Nanobody design against an Actinomycetes DUF4031 domain-containing protein

Target, the DUF4031 domain-containing protein: MAVLIDPPSWPGPGGLLWSHLVSDGCYEELHEFARRLGVPERAFDRDHYDVPETVYGRAVLLGAEPVSSRELVRRLRAAGLRRPKFRSPAGQPPRFPAGRPPRSSGG

Starting nanobody binder, numbered sequentially along the chain: EVQLVESGGGLVQPGGSLRLSCAASGRTSSINIMGWFRQAPGQEREFVALIYLSNGATDYSDSAKGRFTISRDNAKNTVYLQMNSLKPEDTGVYFCAANRLLGGHKRYWGQGTQVTVSS

The predicted pose of the binder on its target:
């Protein structure tokens, strides 16, 4: 079980690039890691924290495993912890890639 | 593997300076980030400073900016933390940390060196 982080590549608040921080074990592990980083709980978005580039090196030294965004989503899904948005709040852009092509038919 | 050995801690008066060292040994060519954390009694370990070994870029906590400088001596596989204008709030155990990427991702911690700032 590991806390994972992808490279800072998202433009976001503060004119900074941002990463996603997830766990492939459990949400409790992720929340505890984020608390140790000083990332506020309100930054949690269903299955990840958004972290700015200014925190990236600190996260890695504290124990986050650097992985690609694709690998991050793959491991999150494999752990059964992926919780994609069913509906985004108005005016909030997605901050975490959906990770897969749309599947339009069930039947 | 990688071993980290800190040195340079001690007792110093407010306003004084100390230089901490962290010597890395073993498979050091795979280390990409090194840095320092500190832990005061009854508190959690907190970030102080880091340096990226590939390009020398640095980052500092708000409390360290302007007073502490992290640097690296590539020939000695050693990083340093120059701590100036020390305050009682800087008291704690200072831990060296390193991240190794080759052969998987692994974090290494030193044993820590005590820094006490007291009159």
């Amino acid at each position: 079980m590991a806390v994972l982080i992808d490279p800072p590549s998202w433009p976001g608040p503060g004119g900074l690039l941002w990463s996603h921080l997830v766990s492939d074990g459990c949400y409790e592990e992720l929340h505890e890691f984020a608390r140790r980083l000083g990332v506020p709980e309100r930054a949690f978005d269903r299955d990840h924290y958004d972290v700015p580039e200014t925190v990236y090196g600190r996260a890695v030294l504290l124990g986050a495993e650097p992985v690609s965004s694709r690998e991050l989503v793959r491991r999150l899904r494999a752990a059964g912890l992926r919780r994609p948005k069913f509906r985004s709040p108005a005016g909030q852009p997605p901050r975490f890639p959906a990770g897969r092509p749309p599947r339009s038919s069930g039947g | 593997e990688v071993q980290l050995v800190e040195s340079g801690g001690g007792l110093v008066q407010p306003g004084g300076s100390l230089r901490l060292s962290c010597a890395a040994s073993g498979r050091t060519s795979s280390i990409n980030i090194m840095g320092w954390f500190r832990q005061a009694p009854g508190q959690e370990r907190e970030f102080v400073a880091l340096i990226y070994l590939s390009n020398g870029a640095t980052d500092y906590s708000d409390s360290a900016k302007g007073r502490f400088t992290i640097s690296r001596d590539n020939a000695k596989n050693t990083v340093y933390l120059q701590m100036n204008s020390l305050k009682p709030e800087d008291t704690g155990v200072y831990f060296c940390a390193a991240n190794r990427l080759l052969g998987g991702h692994k974090r290494y911690w030193g044993q820590g060196t005590q820094v006490t700032v007291s009159s």

All structures and effects on binding described here were computed, and none was measured in an experiment.

Trial 1. Checked in silico, p.Ile33Leu/p.Asp59Asn looked like a wash. In the binder's CDR1, Leu33 kept isoleucine's contacts with target Val60 and Leu61 and added Gly57. In CDR2, Asn59 gave up aspartate's salt bridge to target Arg58. The changes may have cancelled out or each mattered little, and the starting design remained the current lead.

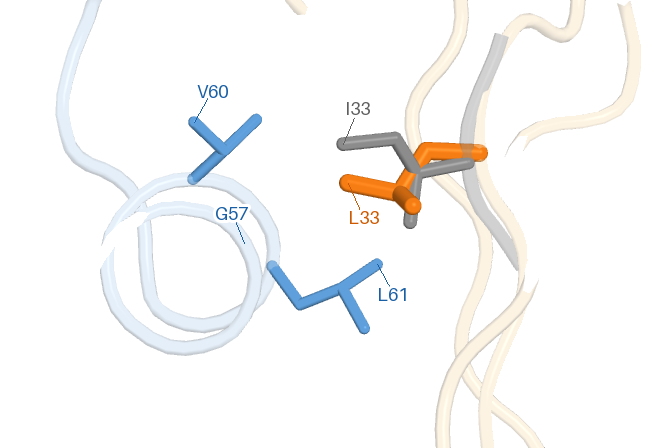
Binder change p.Ile33Leu, with the old side chain in gray, the new one in orange and target Gly57, Val60 and Leu61 in blue. Here and below, any dashes link polar atoms that lie close in one sampled model; the text counts only contacts that most of the models share.

Trial 2. As modelled, p.Gly35Asn/p.Asp59Asn rendered the binder far less sticky toward the target. Binder Gly35 had just grazed target Leu61, and the variant could not be placed reliably. Since Asn59 had been tolerated in trial 1, suspicion fell on position 35, which may have had no room for a side chain.

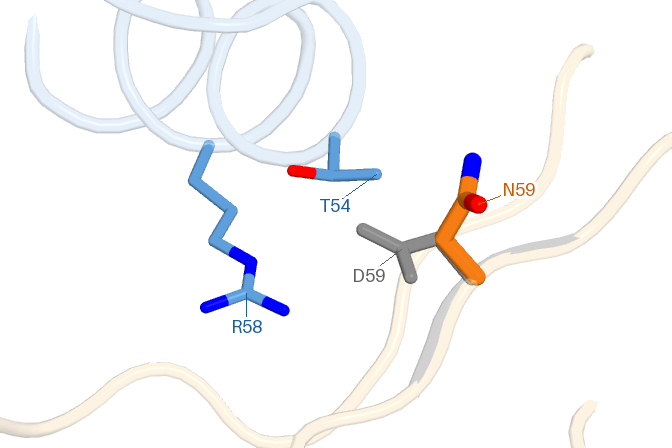
p.Asp59Asn near target Thr54 and Arg58, overlaid on the earlier design's pose.

Trial 3. In simulations of the complex, the p.Tyr52Met/p.His105Arg variant was predicted to bind less favorably than the current lead. Binder Tyr52 had brushed target Tyr56 and Gly57, while His105 in CDR3 had rested against the target's loop at Glu65 and Pro66. Both rings gave way to flexible chains, but without a dependable pose the cause remained unclear.

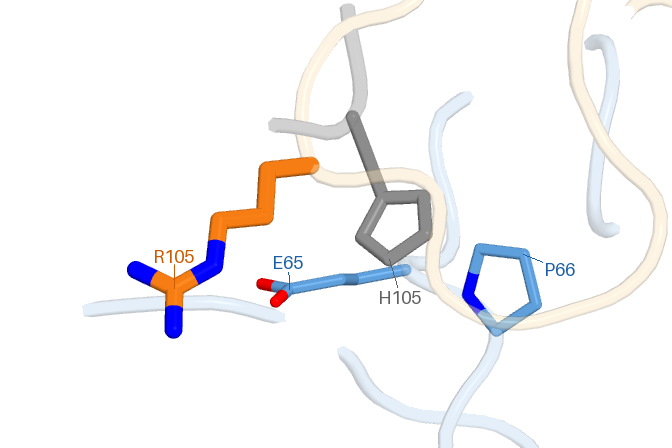
p.His105Arg beside target Glu65 and Pro66.

Trial 4. On computational checking, p.Gly35Glu/p.Arg107Ile looked like a major downgrade. Binder Arg107 in CDR3 had lain against target Leu61 and Gly63 and hydrogen-bonded to the Gly63 backbone. No convincing complex emerged. An isoleucine side chain could not make that bond, and glutamate would have put a charge beside the nonpolar target Leu61, so either change could have hurt.

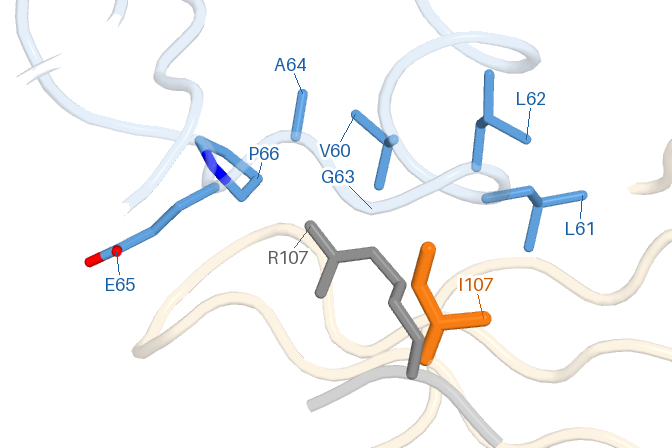
p.Arg107Ile overlaid on the earlier pose, along target residues Val60 to Pro66.

Trial 5. As modelled, p.Gly35Leu/p.Leu50Tyr made the binder less sticky. Binder Leu50 in CDR2 had packed against target Gly57, Arg58 and Leu61, the last of which also lay near binder Gly35. The variant's position was uncertain, but enlarging two residues around the same target leucine plausibly crowded it.

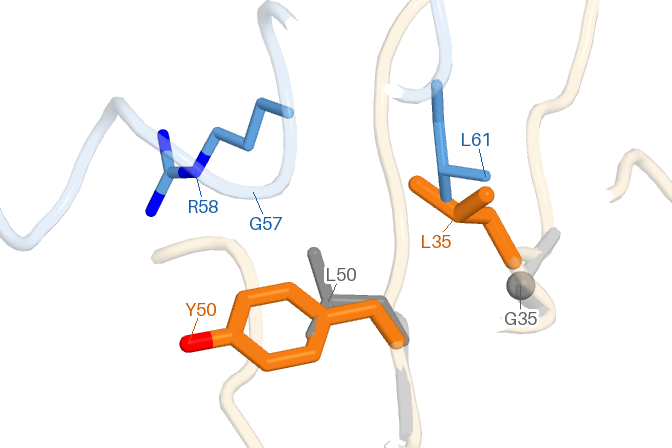
p.Gly35Leu/p.Leu50Tyr overlaid on the earlier pose, with target Gly57, Arg58 and Leu61.

Trial 6. The p.Ile33Leu/p.Asn99Ala variant was predicted to bind more favorably than the current lead. Binder Leu33 again reached target Gly57 as well as Val60 and Leu61. In CDR3, Ala99 only skimmed target Val60, where asparagine had packed, while binder Leu101 gained contact with Val60 and binder Arg107 gained a hydrogen bond to the target's Leu61 backbone. A smaller residue 99 may have let the loop settle, although neither change was tested alone. Both were carried forward.

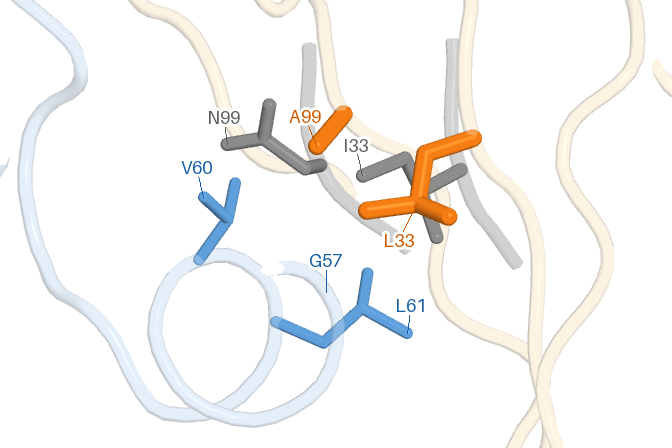
p.Ile33Leu/p.Asn99Ala with target Gly57, Val60 and Leu61.

Trial 7. In silico, p.Leu50Ile/p.Tyr52Glu looked like a severe downgrade. In the current lead, binder Leu50 covered target Gly57, Arg58 and Leu61, and binder Tyr52 hydrogen-bonded to the Gly57 backbone. The variant had no trustworthy pose. Isoleucine, branching nearer the backbone, may have fitted the target helix poorly, but the tyrosine was lost at the same time.

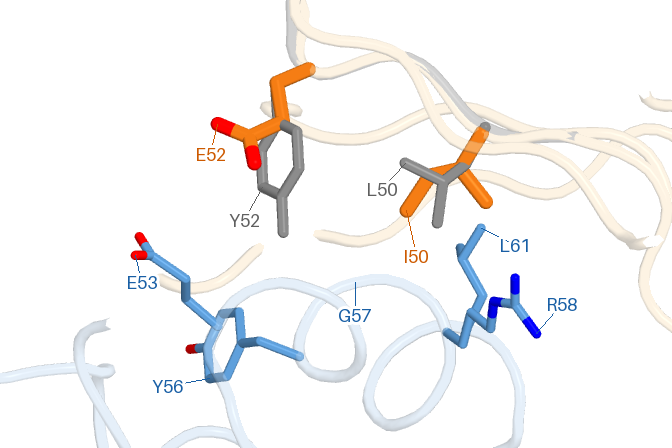
p.Leu50Ile/p.Tyr52Glu overlaid on the earlier pose, near target Glu53, Tyr56, Gly57, Arg58 and Leu61.

Trial 8. The prediction for p.Leu33Phe/p.Ala98Pro was a far less sticky binder. Binder Leu33 had fitted against target Gly57, Val60 and Leu61, and Ala98, at the base of CDR3, had lightly touched that leucine. No reliable complex was obtained. Phenylalanine may have been too bulky, or proline may have distorted the binder's backbone.

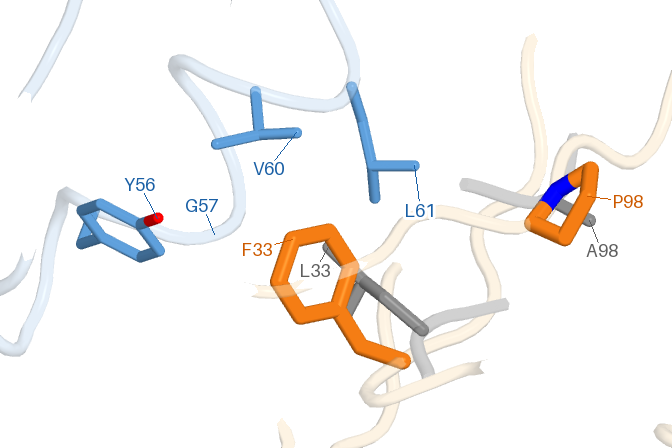
p.Leu33Phe/p.Ala98Pro with target Tyr56, Gly57, Val60 and Leu61.

Trial 9. In the simulated complex, the p.Leu50Tyr variant was computed to bind less favorably than the current lead. Binder Tyr50 retained the contacts with target Gly57, Arg58 and Leu61 and hydrogen-bonded to the Gly57 backbone, but binder Tyr52 lost its own bond there. One bond had merely replaced another, and leucine apparently suited this stretch of helix better than a large ring.

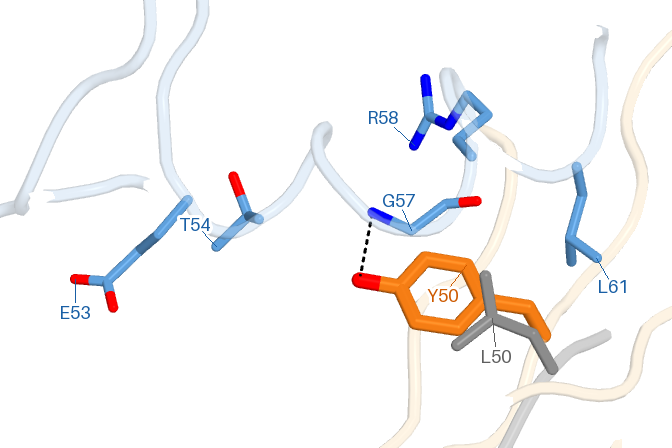
p.Leu50Tyr facing target Glu53, Thr54, Gly57, Arg58 and Leu61.

Trial 10. Checked computationally, p.Leu33Phe/p.Gly35Leu looked like a large downgrade. Both changes added bulk at CDR1 positions that had faced target Leu61, and the binder could no longer be positioned with confidence. Each had already appeared in a losing pair, which was consistent with tight space here without singling out either.

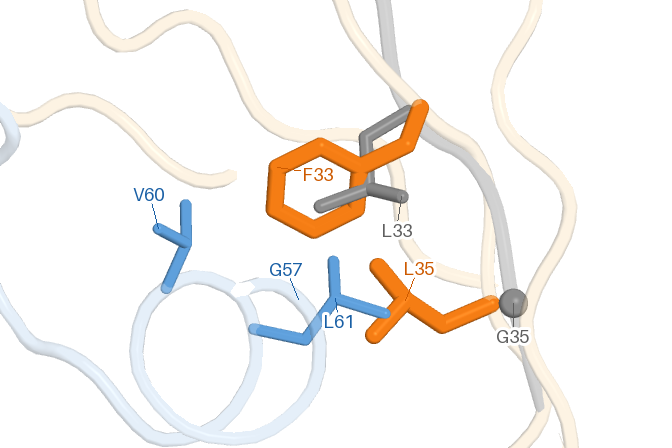
p.Leu33Phe/p.Gly35Leu overlaid on the earlier pose, with target Gly57, Val60 and Leu61.

Trial 11. As modelled, p.Leu101Ile/p.His105Tyr rendered the binder far stickier. Binder His105 had packed only against target Glu65 and Pro66. Tyr105 also covered target Val60, Gly63 and Ala64 and hydrogen-bonded to the backbones of Val60 and Ala64. Binder Ile101 kept target Val60 and traded Tyr56 for Pro66, while binder Leu33 lost target Gly57. Tyrosine's ring and hydroxyl seemed well suited to the exposed backbone where the target's helix became a loop, but the gain belonged to the pair. Both changes entered the current lead.

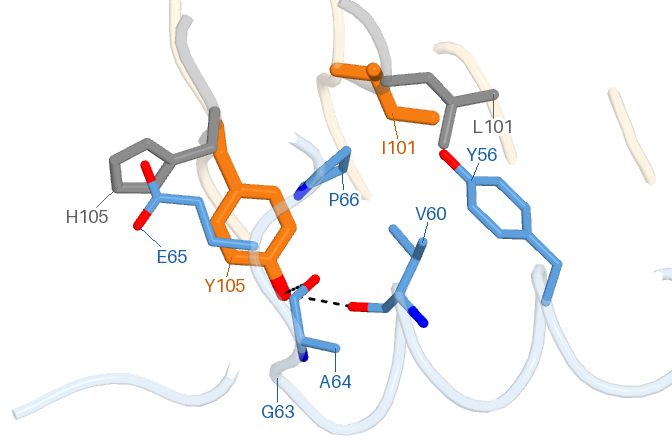
p.Leu101Ile/p.His105Tyr with target Tyr56, Val60 and Gly63 to Pro66.

Trial 12. From simulations, the p.Ile101Trp/p.Arg107Ile variant was expected to bind less favorably than the current lead. Binder Trp101 added contact with target Tyr56, and binder Tyr105 gained a bond to the target's Gly63 backbone. However, binder Ile107 packed only against target Leu61, giving up arginine's hydrogen bonds to the Leu61 and Leu62 backbones and its packing against Leu62 and Gly63. Those losses probably outweighed the gains, though tryptophan's bulk may also have carried a cost.

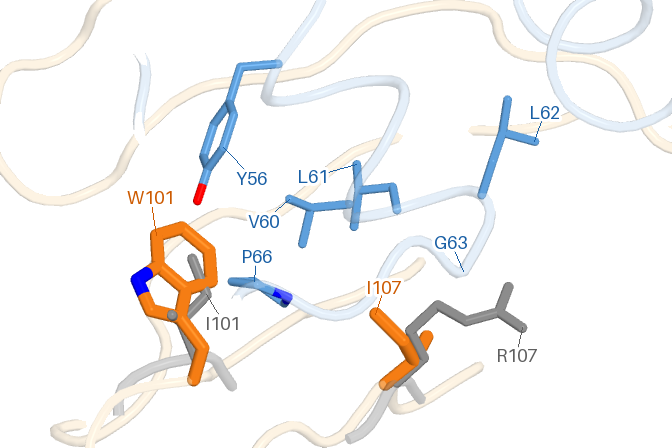
p.Ile101Trp/p.Arg107Ile with target Tyr56, Val60 to Gly63, and Pro66.

Trial 13. Tested in silico, p.Tyr52Glu looked like a wash and was not kept. Binder Glu52 lost tyrosine's hydrogen bond to target Gly57 and made no lasting contact, while binder Leu33 regained its contact with that glycine. The bond therefore seemed dispensable, which pointed toward p.Leu50Ile as the problem in trial 7, albeit on a different background.

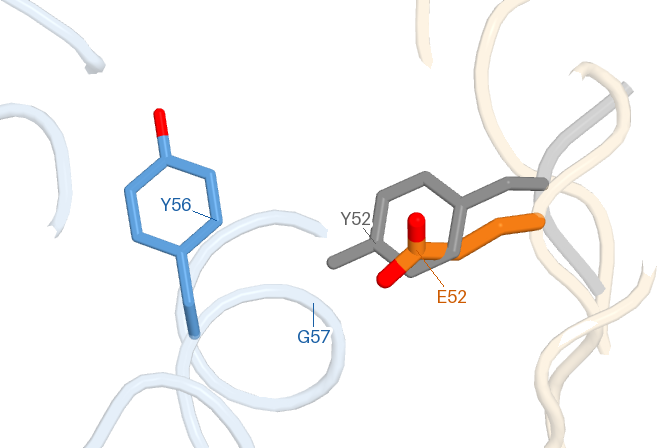
p.Tyr52Glu near target Tyr56 and Gly57.

Trial 14. As computed, p.Asp59Val made the binder stickier. Binder Val59 gave up the salt bridge to target Arg58 and only grazed Thr54. Hydrogen bonds were also lost between the binder's Tyr60 backbone and target Arg58, and between binder Arg107 and the target's Leu62 backbone, while binder Leu33 regained target Gly57. These contacts did not readily explain the improvement. Possibly, stripping water from the aspartate had cost more than its salt bridge returned. The change was carried forward.

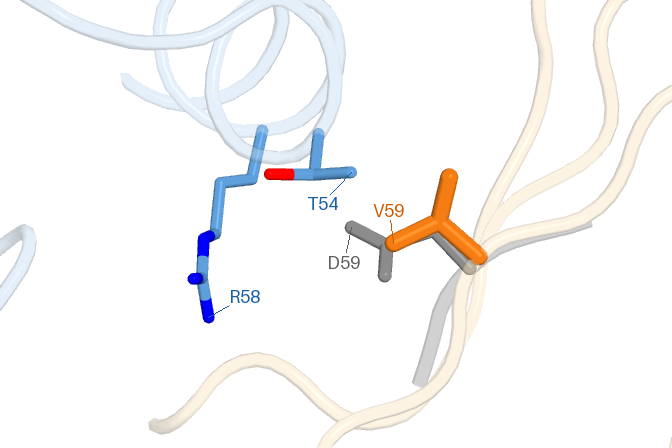
p.Asp59Val beside target Thr54 and Arg58.

Trial 15. In simulations, the p.Tyr105Arg variant was predicted to bind less favorably than the current lead. Binder Arg105 formed a salt bridge with target Glu65 but sat near the like-charged target Arg75, and it lost both of tyrosine's backbone bonds and most of its packing. Binder Arg107 shifted its bonding from target Leu61 to Val60 and Ala64, and binder Ile101 lost target Val60. A charge pair appeared to be a poor substitute for tyrosine's broad fit.

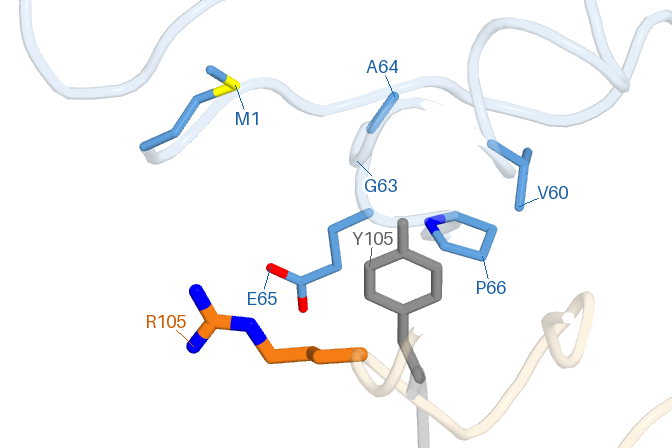
p.Tyr105Arg with target Met1, Val60 and Gly63 to Pro66.

Trial 16. By computation, p.Tyr52Phe/p.Ala98Lys looked like a steep downgrade. Binder Phe52 lay against target Tyr56 and Gly57 without tyrosine's hydrogen bond, and binder Lys98, like alanine, scarcely met target Leu61. The contacts did not account for so large a drop. Since trial 13 had shed the same bond harmlessly, a long, charged side chain at the base of CDR3 was the likelier cause.

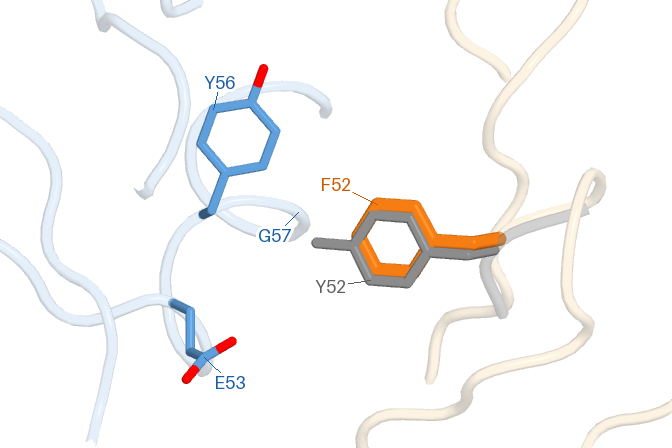
p.Tyr52Phe near target Glu53, Tyr56 and Gly57.

Trial 17. As computed, p.Gly35Tyr/p.Tyr105Phe left the binder far less sticky. No credible pose was found. Binder Phe105 lacked the hydroxyl that had presumably bonded to the backbones of target Val60 and Ala64, and binder Tyr35 put a large ring where glycine had bordered target Leu61. The effects could not be separated, although every replacement of Gly35 had come with an uncertain pose.

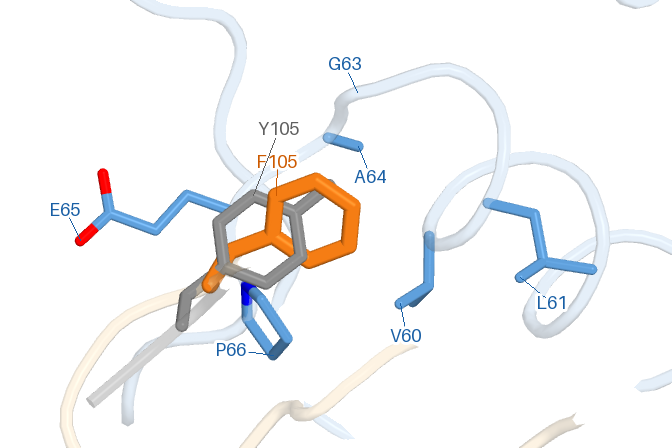
p.Tyr105Phe overlaid on the earlier pose, with target Val60, Leu61 and Gly63 to Pro66.

Trial 18. When simulated, the p.Ala98Leu/p.Arg107Tyr variant was predicted to bind much less favorably than the current lead. Binder Leu98 still hardly reached target Leu61. Binder Tyr107 packed against target Val60 and Gly63 and bonded to the Ala64 backbone, abandoning arginine's hold on Leu61 and Leu62, and binder Ile101 lost target Val60. Binder Glu44 no longer sat near the like-charged target Glu32, but any relief was apparently outweighed by the lost arginine, crowding at position 98, or both.

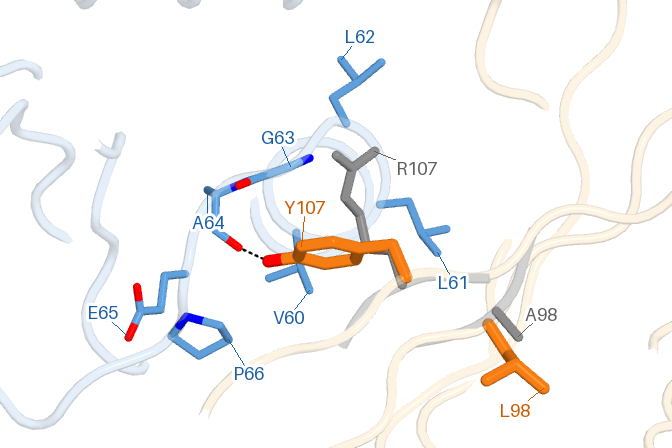
p.Ala98Leu/p.Arg107Tyr along target residues Val60 to Pro66.

The best design was that of trial 14, carrying p.Ile33Leu/p.Asp59Val/p.Asn99Ala/p.Leu101Ile/p.His105Tyr. It was predicted to bind far better than the starting nanobody, and its interface was modelled with confidence.

Final sequence: EVQLVESGGGLVQPGGSLRLSCAASGRTSSINLMGWFRQAPGQEREFVALIYLSNGATVYSDSAKGRFTISRDNAKNTVYLQMNSLKPEDTGVYFCAAARILGGYKRYWGQGTQVTVSS

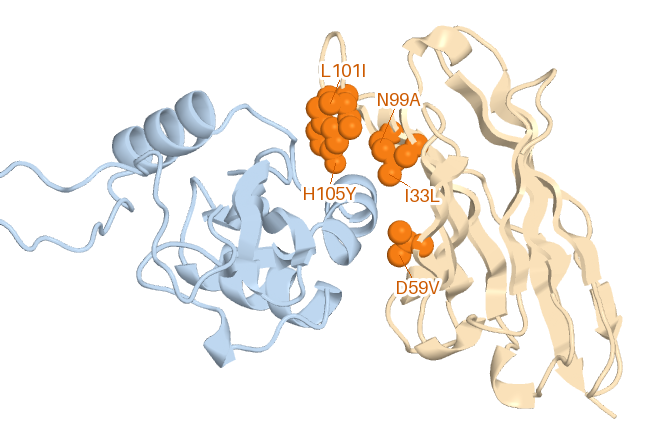
The whole final complex, with the target in pale blue, the binder in pale orange and the side chains that differ from the start as orange spheres.

Overall, the predictions favored close nonpolar packing around the target helix at Gly57, Arg58, Leu61 and Leu62, supplied by binder Leu33 and Leu50 and the unvaried framework residues Phe37 and Phe47. Binder Glu44, also unvaried, formed a salt bridge with target Arg35. Where the helix ran into the loop, the predictions favored side chains that both packed and hydrogen-bonded to the target backbone: binder Tyr105 at target Val60 and Ala64, and binder Arg107 at target Leu61. Alongside these, the aliphatic binder Ile101 spanned target Val60 and Pro66. Valine was preferred to aspartate at binder position 59, while position 52 tolerated glutamate.

The predictions also favored small residues at binder positions 35, 98 and 99, though that evidence came only from paired changes. They disfavored tyrosine at 50 and arginine at 105, as well as pairs that included Phe33 or Ile50 or replaced Arg107. At this site, fitted packing and bonds to the target backbone appeared to count for more than salt bridges to target Arg58 or Glu65.